Fitting an antibody to a DUF1737 domain-containing protein

A lone tryptophan stands out in this site on a DUF1737 domain-containing protein, a single aromatic residue in a surface rich in arginine and glutamate. The binder is an antibody Fv with a heavy chain (HC) and a light chain (LC).

Target sequence: MYTTPDDRPIYRLLTGKDDRAFCERVSEALVQGWRLYGSPAMTFDANEGCVKVAQAVVWHEADVLKG

Starting antibody: VH: EVQLVQSGAEVKKPGESLKISCKGSGYTFTRYTIGWVRQMPGKGLEWMGMIAVYSSYTYYSEKFKVQVTISADKSISTAYLQWSSLKASDTAMYYCARFTFINGGTASYWGQGTLVTVSS VL: DIVMTQTPLSLSVTPGQPASISCRSSQSLVDGNGDNLLHWYLQKPGQSPQLLIYEGSRRASGVPDRFSGSGSGTDFTLKISRVEAEDVGVYYCMQGKEIPLTFGQGTKVEIK

Co-folded model of the target and the binder:
């Protein structure tokens, strides 16, 4: 059984604009026990006139595997 | 248990400096974000800014970015909110809270608040 | 900035009766996962705020079943199925989608 903080699904797609705030959000996920899944994706959002980015993260039971 | 313990109430005069603190315990301090929220007497909550402790990167609301400095000392698990020159309009309750953005920018843990009174 | 608007700003409720608080955002709060980045807090008299509901409808740990959140996009509702004396205080919605994070004005709930 996979257990995540706050009983969340083990997969999340982090999305945002191509900016520093997005990079910091991904970094937060990493330091809190999530790991990257796949390469980042980018697309131009013509409606907003900016680049949008996505990075999948998955909850890894690293603490369980370590101990 | 996760706890955020803030420094005690302050009575100050306009023009004085002040640094208030928020000490985290019961978790790995460097893995989370600490934010500051102001509540003026009889008013609602205002997000002032935050520090991503793991990177030391700070975010500020435009309203507060030139008025306060947010910082942290990782070695003692403490975040700070600092004024170089207080104004009477800075009289308020100040809360720290632990934010996490993997959960959509939620603040599950809050300090007890620090009342700052600035009177001429 | 995303503006959060709560209605009503004040609510007087007979004990045991339901209460409903509305929160509207100036922009959609849906993220790429389809989650609503809208959270509800209660500040009881003389206390710090406490998280009640996160992501629109998820109850925080220890929050009684009588509290529920619903809504999506820009329109959200917090409901208390039976108001008790301990539910008195000011309820705030907050969006977590973009910086700066912003709160609604608050809804004061009291027993009449």
């Amino acid at each position: 059984m996979y257990t995540t903080p706050d009983d969340r699904p083990i997969y999340r797609l982090l999305t945002g604009k191509d900016d520093r705030a997005f990079c910091e959000r991904v970094s937060e996920a990493l330091v809190q026990g999530w790991r990257l899944y796949g390469s980042p994706a980018m697309t131009f959002d013509a409606n907003e006139g900016c680049v949008k980015v996505a990075q999948a993260v998955v909850w890894h039971e690293a603490d369980v595997l370590k101990g | 248990e996760v706890q955020l313990v803030q420094s005690g109430a302050e009575v100050k005069k306009p023009g004085e400096s002040l640094k208030i603190s928020c000490k985290g315990s019961g978790y790995t301090f460097t893995r989370y974000t600490i934010g500051w929220v102001r509540q003026m007497p009889g008013k609602g909550l205002e997000w002032m800014g935050m520090i991503a402790v793991y990177s030391s990167y700070t975010y500020y609301s435009e309203k507060f970015k030139v008025q306060v400095t947010i910082s942290a000392d990782k070695s003692i698990s403490t975040a700070y909110l600092q004024w170089s020159s207080l104004k009477a309009s800075d009289t308020a309750m100040y809360y720290c809270a632990r934010f996490t953005f993997i959960n959509g920018g939620t603040a599950s843990y809050w300090g007890q608040g620090t009342l700052v009174t600035v009177s001429s | 900035d995303i503006v959060m608007t709560q209605t009503p700003l004040s609510l007087s409720v007979t004990p045991g009766q339901p209460a409903s608080i509305s929160c509207r955002s100036s922009q959609s709060l849906v993220d790429g996962n389809g989650d609503n980045l809208l959270h509800w807090y209660l500040q009881k008299p003389g206390q710090s705020p406490q998280l009640l509901i996160y992501e629109g409808s998820r109850r925080a740990s220890g929050v009684p079943d009588r509290f529920s959140g619903s809504g999506s996009g820009t329109d959200f509702t917090l409901k208390i199925s039976r108001v008790e004396a301990e539910d008195v205080g000011v309820y705030y919605c907050m969006q977590g989608k973009e910086i700066p994070l912003t709160f609604g004005q608050g809804t004061k709930v009291e027993i009449k």

Antibody residues carry an HC or LC label and are numbered sequentially along each chain; unlabelled residues belong to the target. Every structure and effect on binding here comes from computation, with nothing measured at the bench.

Initially, the HC loops lie along the target helix from R20 to Q32 and reach the tryptophan, W34, while the LC meets R8 and the strand from R12 to T15. Each variant is made from the best design so far, the baseline, and compared with it. Only an improvement replaces the baseline.

Variant 1. What do HC Y54K, HC Y57R and HC T100N do together? HC Y54 lies against S27, E28 and V31 and hydrogen-bonds to the E24 backbone, HC Y57 touches R20 and E24, and HC T100 hydrogen-bonds to E28. Prediction: The modelled interaction gets weaker. No reliable pose emerges, though removing two rings from the helix is a plausible cause.

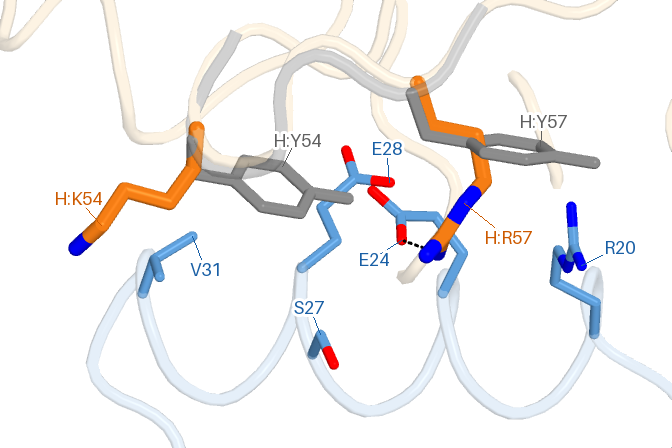
HC Y57R and HC Y54K, with old side chains in gray, new ones in orange, and target residues R20, E24, S27, E28 and V31 in blue. In every panel, a dashed line is a polar contact in that particular model; the text goes by what most predictions agree on, which may be fewer bonds.

Variant 2. HC Y32 rests against Q32, so what happens when HC Y32F removes its hydroxyl? Prediction: The substitution is predicted to be harmless, but brings no clear gain and is not kept. Phenylalanine still meets Q32, suggesting that the ring is enough for this contact.

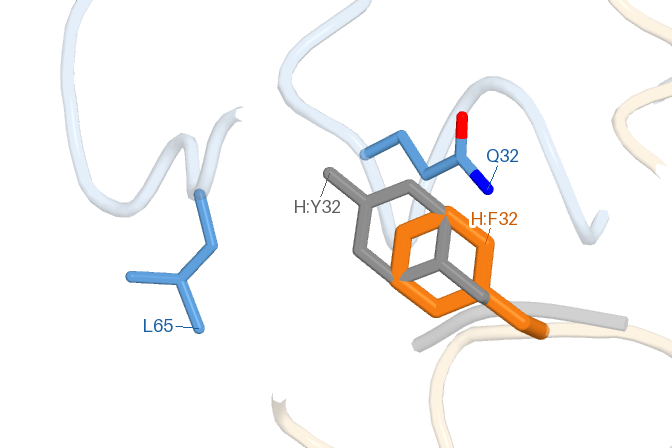
HC Y32F beside target Q32 and L65.

Variant 3. How does the third HC loop respond to HC T100P, HC F101L and HC I102F? All three original residues hydrogen-bond to E28; HC F101 also touches R25, and HC I102 meets R12 and W34. Prediction: Predicted affinity falls. The pose is uncertain. Proline restricts the backbone and might distort the loop, but its effect cannot be separated from the others.

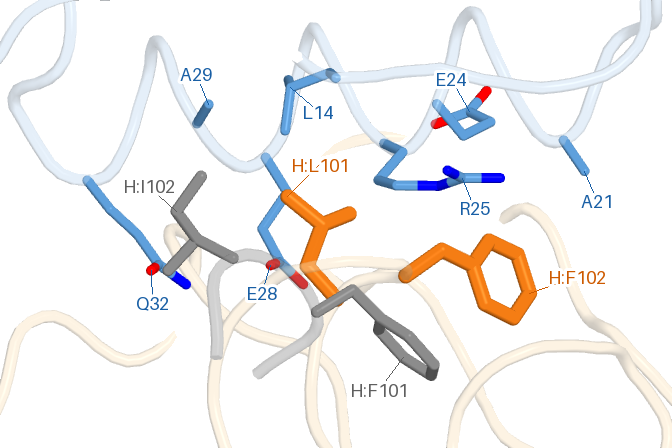
HC I102F and HC F101L laid onto the earlier design's pose, near target L14, R25, E28 and A29.

Variant 4. What comes of combining HC Y57Q, HC F99K and LC D35W? HC Y57 contacts R20 and E24, HC F99 grazes E28, and LC D35 forms a salt bridge with R12. Prediction: The combination is expected to hurt. The antibody cannot be placed with confidence, so blaming the lost rings or charge pair remains a guess.

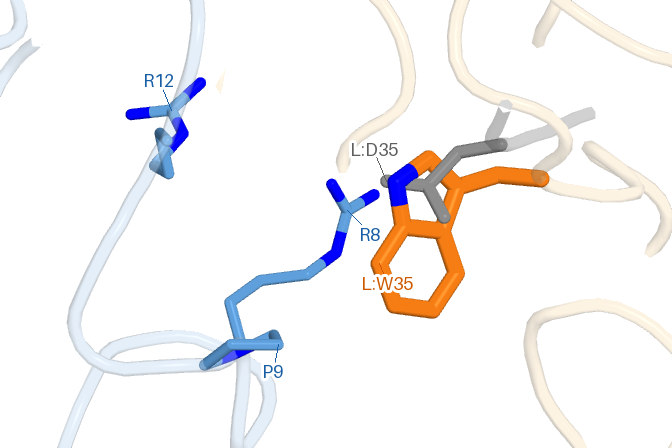
LC D35W with target R8, P9 and R12.

Variant 5. HC A52 only just reaches E24; how does the much larger side chain of HC A52F fare? Prediction: The modelled interaction gets stronger, and this becomes the baseline. The ring settles against E24 and R25, although backbone hydrogen bonds from HC I102 to R12 and LC G32 to T15 disappear. Charged side chains have nonpolar stems, and covering these probably supplies the gain.

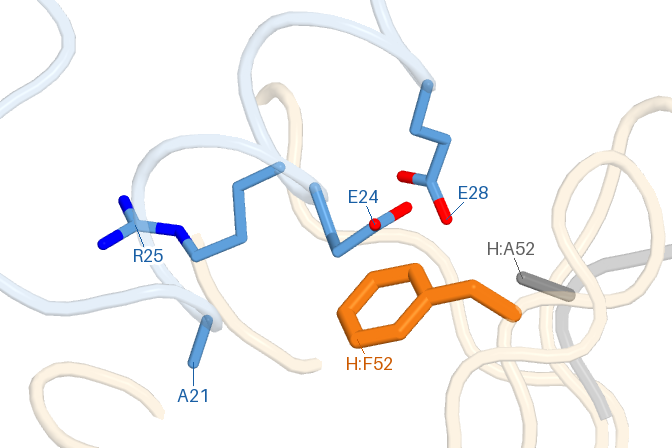
HC A52F among target A21, E24, R25 and E28.

Variant 6. What about HC F101M, HC I102F and LC Y54R? HC F101 touches R25 and makes a backbone hydrogen bond to E28, HC I102 contacts R12 and W34, and LC Y54 brushes R8. Prediction: Predicted affinity rises, and all three are carried forward. HC M101 preserves its predecessor's contacts. HC F102 nestles among R12, L14, E28, A29, W34 and V57, with backbone hydrogen bonds to R12 and E28. LC R54 bonds to the D6 backbone but sits near the like charge of R8. Filling the largely hydrophobic pocket beside W34 is a likely contributor, though no substitution is isolated.

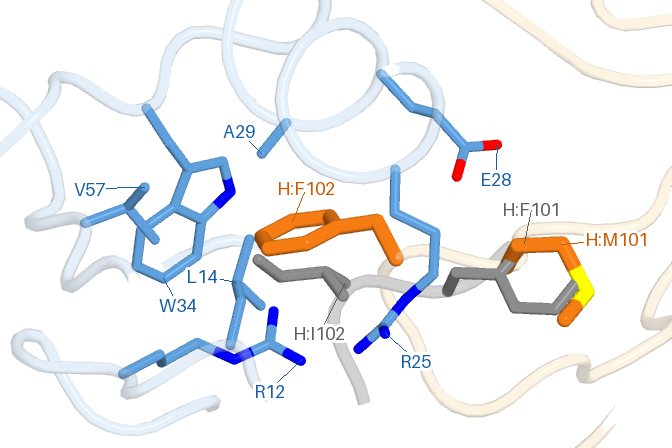
HC I102F and HC F101M with target R12, L14, R25, E28, A29, W34 and V57.

Variant 7. The backbone of LC G32 hydrogen-bonds to T15; does adding a side chain with LC G32S matter? Prediction: Predicted affinity holds about steady, so glycine stays. Serine touches and hydrogen-bonds to T15 while contacts elsewhere come and go, apparently an even trade.

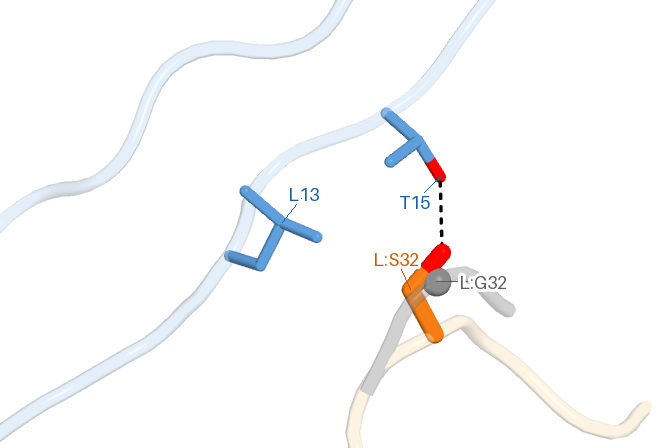
LC G32S next to target L13 and T15.

Variant 8. What follows from HC Y32L, HC Y57L and LC R58M? HC Y32 leans on Q32, HC Y57 covers R20 and E24, and LC R58 hydrogen-bonds to the D6 backbone. Prediction: The modelled interaction gets much weaker. There is no dependable pose to inspect. Leucine may be a poor substitute for a broad, flat ring, and methionine lacks arginine's hydrogen-bond donors.

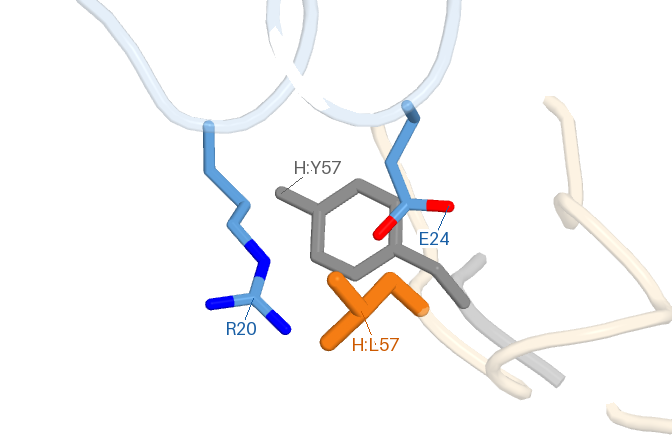
HC Y57L beside target R20 and E24.

Variant 9. HC Y54 now rests on V31; how does HC Y54L do alone? Prediction: It is predicted to be harmful. Leucine scarcely reaches V31, and HC F52 loses its own contact with that valine. A hydrophobic side chain seems insufficient here without the ring's reach.

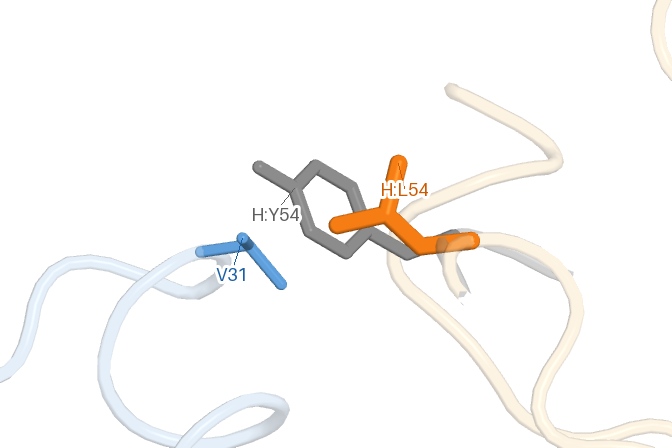
HC Y54L and target V31.

Variant 10. What is the effect of HC V53T, HC T100N, HC N103D and LC R58N? HC V53 has no lasting target contact, HC T100 now skims E28 and Q32, HC N103 hydrogen-bonds to R8 and R12, and LC R58 to the D6 backbone. Prediction: The set is expected to help, and all four join the baseline. HC D103 forms salt bridges with both arginines, despite the nearby negative charge of D6, and HC N100 hydrogen-bonds to Q32. HC T53 and LC N58 make no consistent contact. New backbone hydrogen bonds link HC T33 to E28 and HC M101 to R25. Better charge pairing plausibly contributes, but the credit belongs to the group.

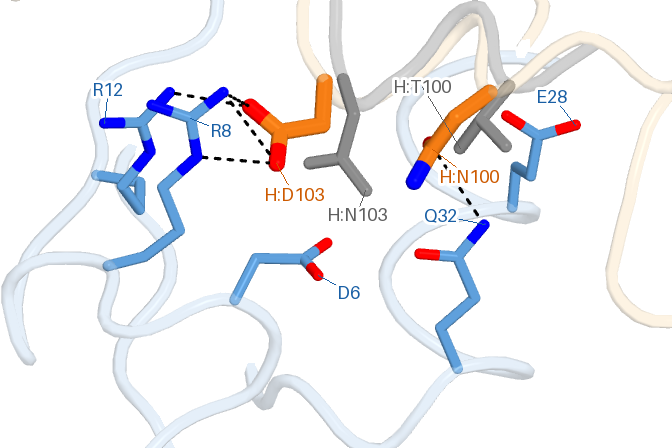
HC N103D and HC T100N with target D6, R8, R12, E28 and Q32.

Variant 11. HC F52 lies against E24 and R25; what does reverting it with HC F52A do in this setting? Prediction: Predicted affinity drops. Alanine makes only glancing contact with E24, and new contacts from HC Y54 to E24 and S27 apparently fail to compensate. Single substitutions in both directions now support the ring.

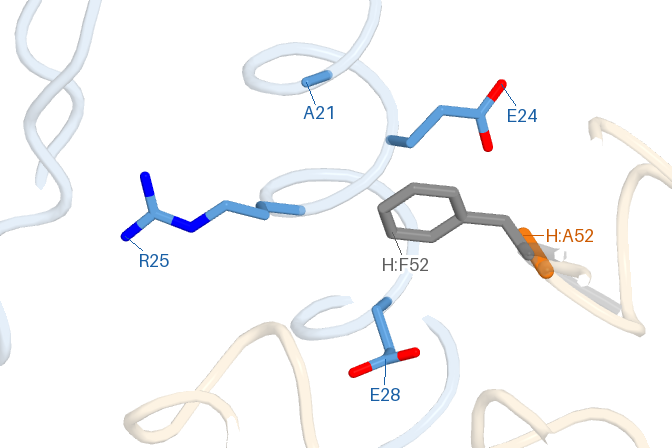
HC F52A among target A21, E24, R25 and E28.

Variant 12. How do HC T53L, HC N100T and HC M101F fare? HC T53 has no regular target partner, HC N100 hydrogen-bonds to Q32, and the HC M101 backbone bonds to R25 and E28. Prediction: Together they weaken the modelled interaction. HC L53 finds no partner either, HC T100 loses the Q32 bond, and HC F101 touches A21 and R25 but keeps only the E28 bond. HC T33 also loses its backbone bond to E28, so a thinner hydrogen-bond network may be responsible.

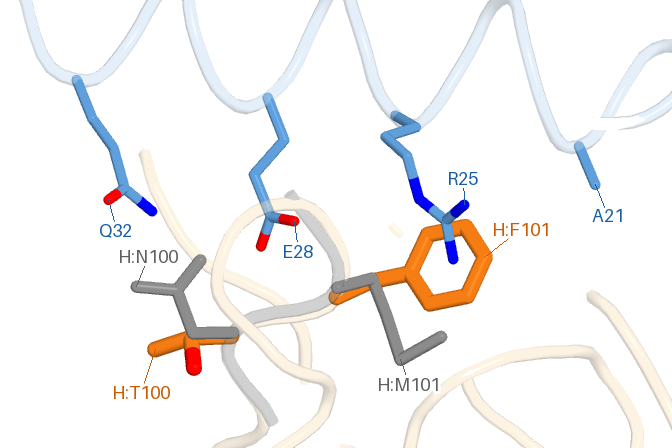
HC M101F and HC N100T with target A21, R25, E28 and Q32.

Variant 13. What happens with HC T33K, HC Y54F and LC R54N? HC T33 hydrogen-bonds to E28 through both backbone and side chain, HC Y54 touches V31, and LC R54 sits near R8. Prediction: Predicted affinity falls sharply. Yet HC K33 forms a salt bridge with E28, HC F54 still meets V31, and LC N54 removes a positive charge beside R8. Losing threonine's bonds and the contact between HC F52 and R25 may matter, but the contacts do not explain so large a fall.

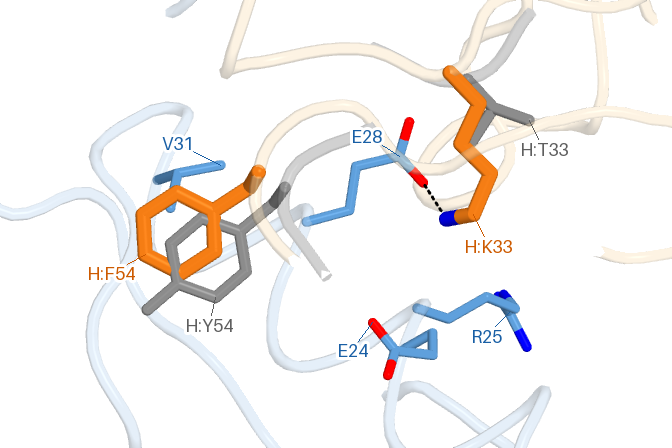
HC T33K and HC Y54F with target E24, R25, E28 and V31.

Variant 14. Where do HC Y57D, HC M101H and LC E55W lead? HC Y57 covers R20 and E24, the HC M101 backbone bonds to R25 and E28, and LC E55 pairs with R8. Prediction: The trio is predicted to be harmful. HC D57 gains a salt bridge to R20 but approaches the negative E24. HC H101 loses the R25 hydrogen bond, and LC W55 touches R8 without balancing its charge. These costs may outweigh the new bridge.

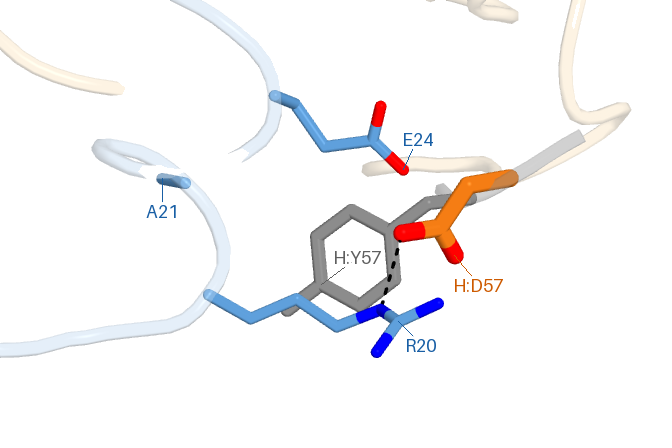
HC Y57D beside target R20, A21 and E24.

Variant 15. What do HC S55K, HC D103Y and LC E55K bring? HC S55 hydrogen-bonds to E24, HC D103 forms salt bridges with R8 and R12, and LC E55 with R8. Prediction: They are expected to hurt badly. HC K55 has no stable contact, HC Y103 merely rests against the arginines, and LC K55 puts positive charge near R12. Stripping acidic partners from this basic patch is a likely cause.

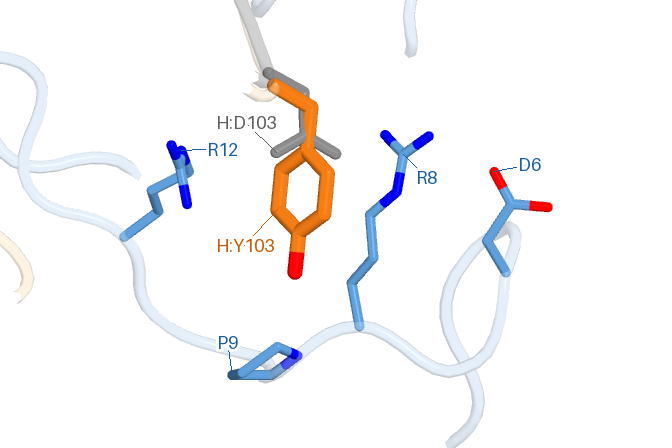
HC D103Y with target D6, R8, P9 and R12.

Variant 16. How does the interface take HC F52R, HC S55K, HC N100H and HC F102I? HC F52 covers E24 and R25, HC S55 bonds to E24, HC N100 bonds to Q32, and HC F102 fills the W34 pocket. Prediction: The modelled interaction becomes far weaker. HC R52 pairs with E28 but leaves R25, HC K55 loses E24, and HC H100 keeps the Q32 bond. HC I102 stays in the pocket without reaching E28 or V57. Losing two well-seated rings may account for much of this, though the effects are entangled.

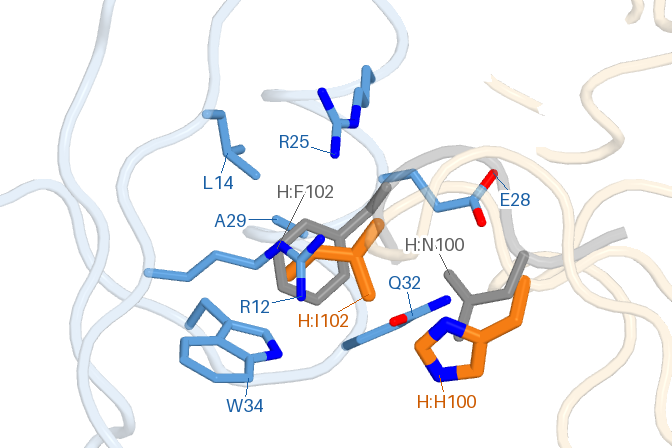
HC F102I and HC N100H with target R12, L14, E28, A29, Q32 and W34.

Variant 17. HC R31 touches and hydrogen-bonds to V31 and Q32; what does HC R31K change? Prediction: Modelled affinity is essentially unchanged, and arginine stays. Lysine loses the bond to the V31 backbone but retains the rest, suggesting that this bond adds little.

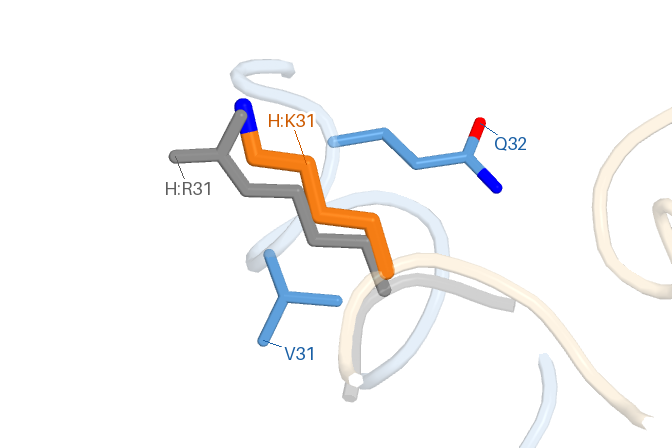
HC R31K beside target V31 and Q32.

The best design overall is variant 10, with predicted binding far stronger than at the start. It carries HC A52F, HC V53T, HC T100N, HC F101M, HC I102F, HC N103D, LC Y54R and LC R58N.

Final antibody: VH: EVQLVQSGAEVKKPGESLKISCKGSGYTFTRYTIGWVRQMPGKGLEWMGMIFTYSSYTYYSEKFKVQVTISADKSISTAYLQWSSLKASDTAMYYCARFNMFDGGTASYWGQGTLVTVSS VL: DIVMTQTPLSLSVTPGQPASISCRSSQSLVDGNGDNLLHWYLQKPGQSPQLLIREGSNRASGVPDRFSGSGSGTDFTLKISRVEAEDVGVYYCMQGKEIPLTFGQGTKVEIK

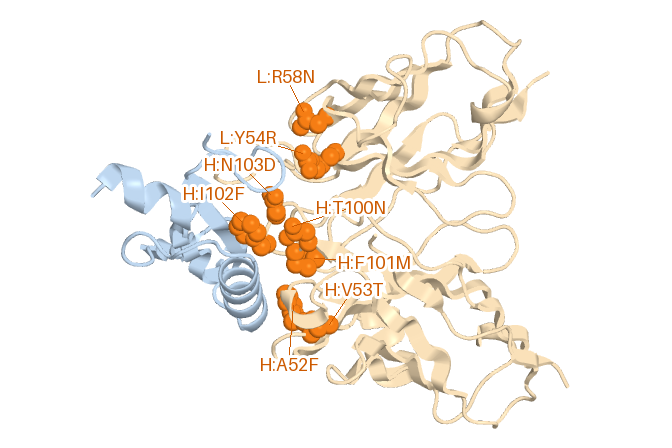
The whole final complex, with the target in pale blue, the antibody in pale orange, and side chains that differ from the start as orange spheres.

What does this target want from a binder? The predictions favor aromatic rings along its helix, most clearly HC F52 over E24 and R25 and HC Y54 against V31, both tested individually. With evidence only from combined substitutions, they also favor HC F102 in the W34 pocket, HC Y57 across R20 and E24, and the acids HC D103 and LC E55 facing the patch formed by R8 and R12. Hydrogen bonds complete the favored interface: small polar side chains at HC T33, HC S55 and HC N100 meet E28, E24 and Q32 respectively, while the backbones of HC M101 and HC F102 hold E28.

Conservative changes at HC R31, HC Y32 and LC G32 appear tolerated. The predictions argue against trading the helix-facing rings for smaller or charged side chains, removing acids from the arginine patch, or giving up close packing and hydrogen bonds for a new salt bridge.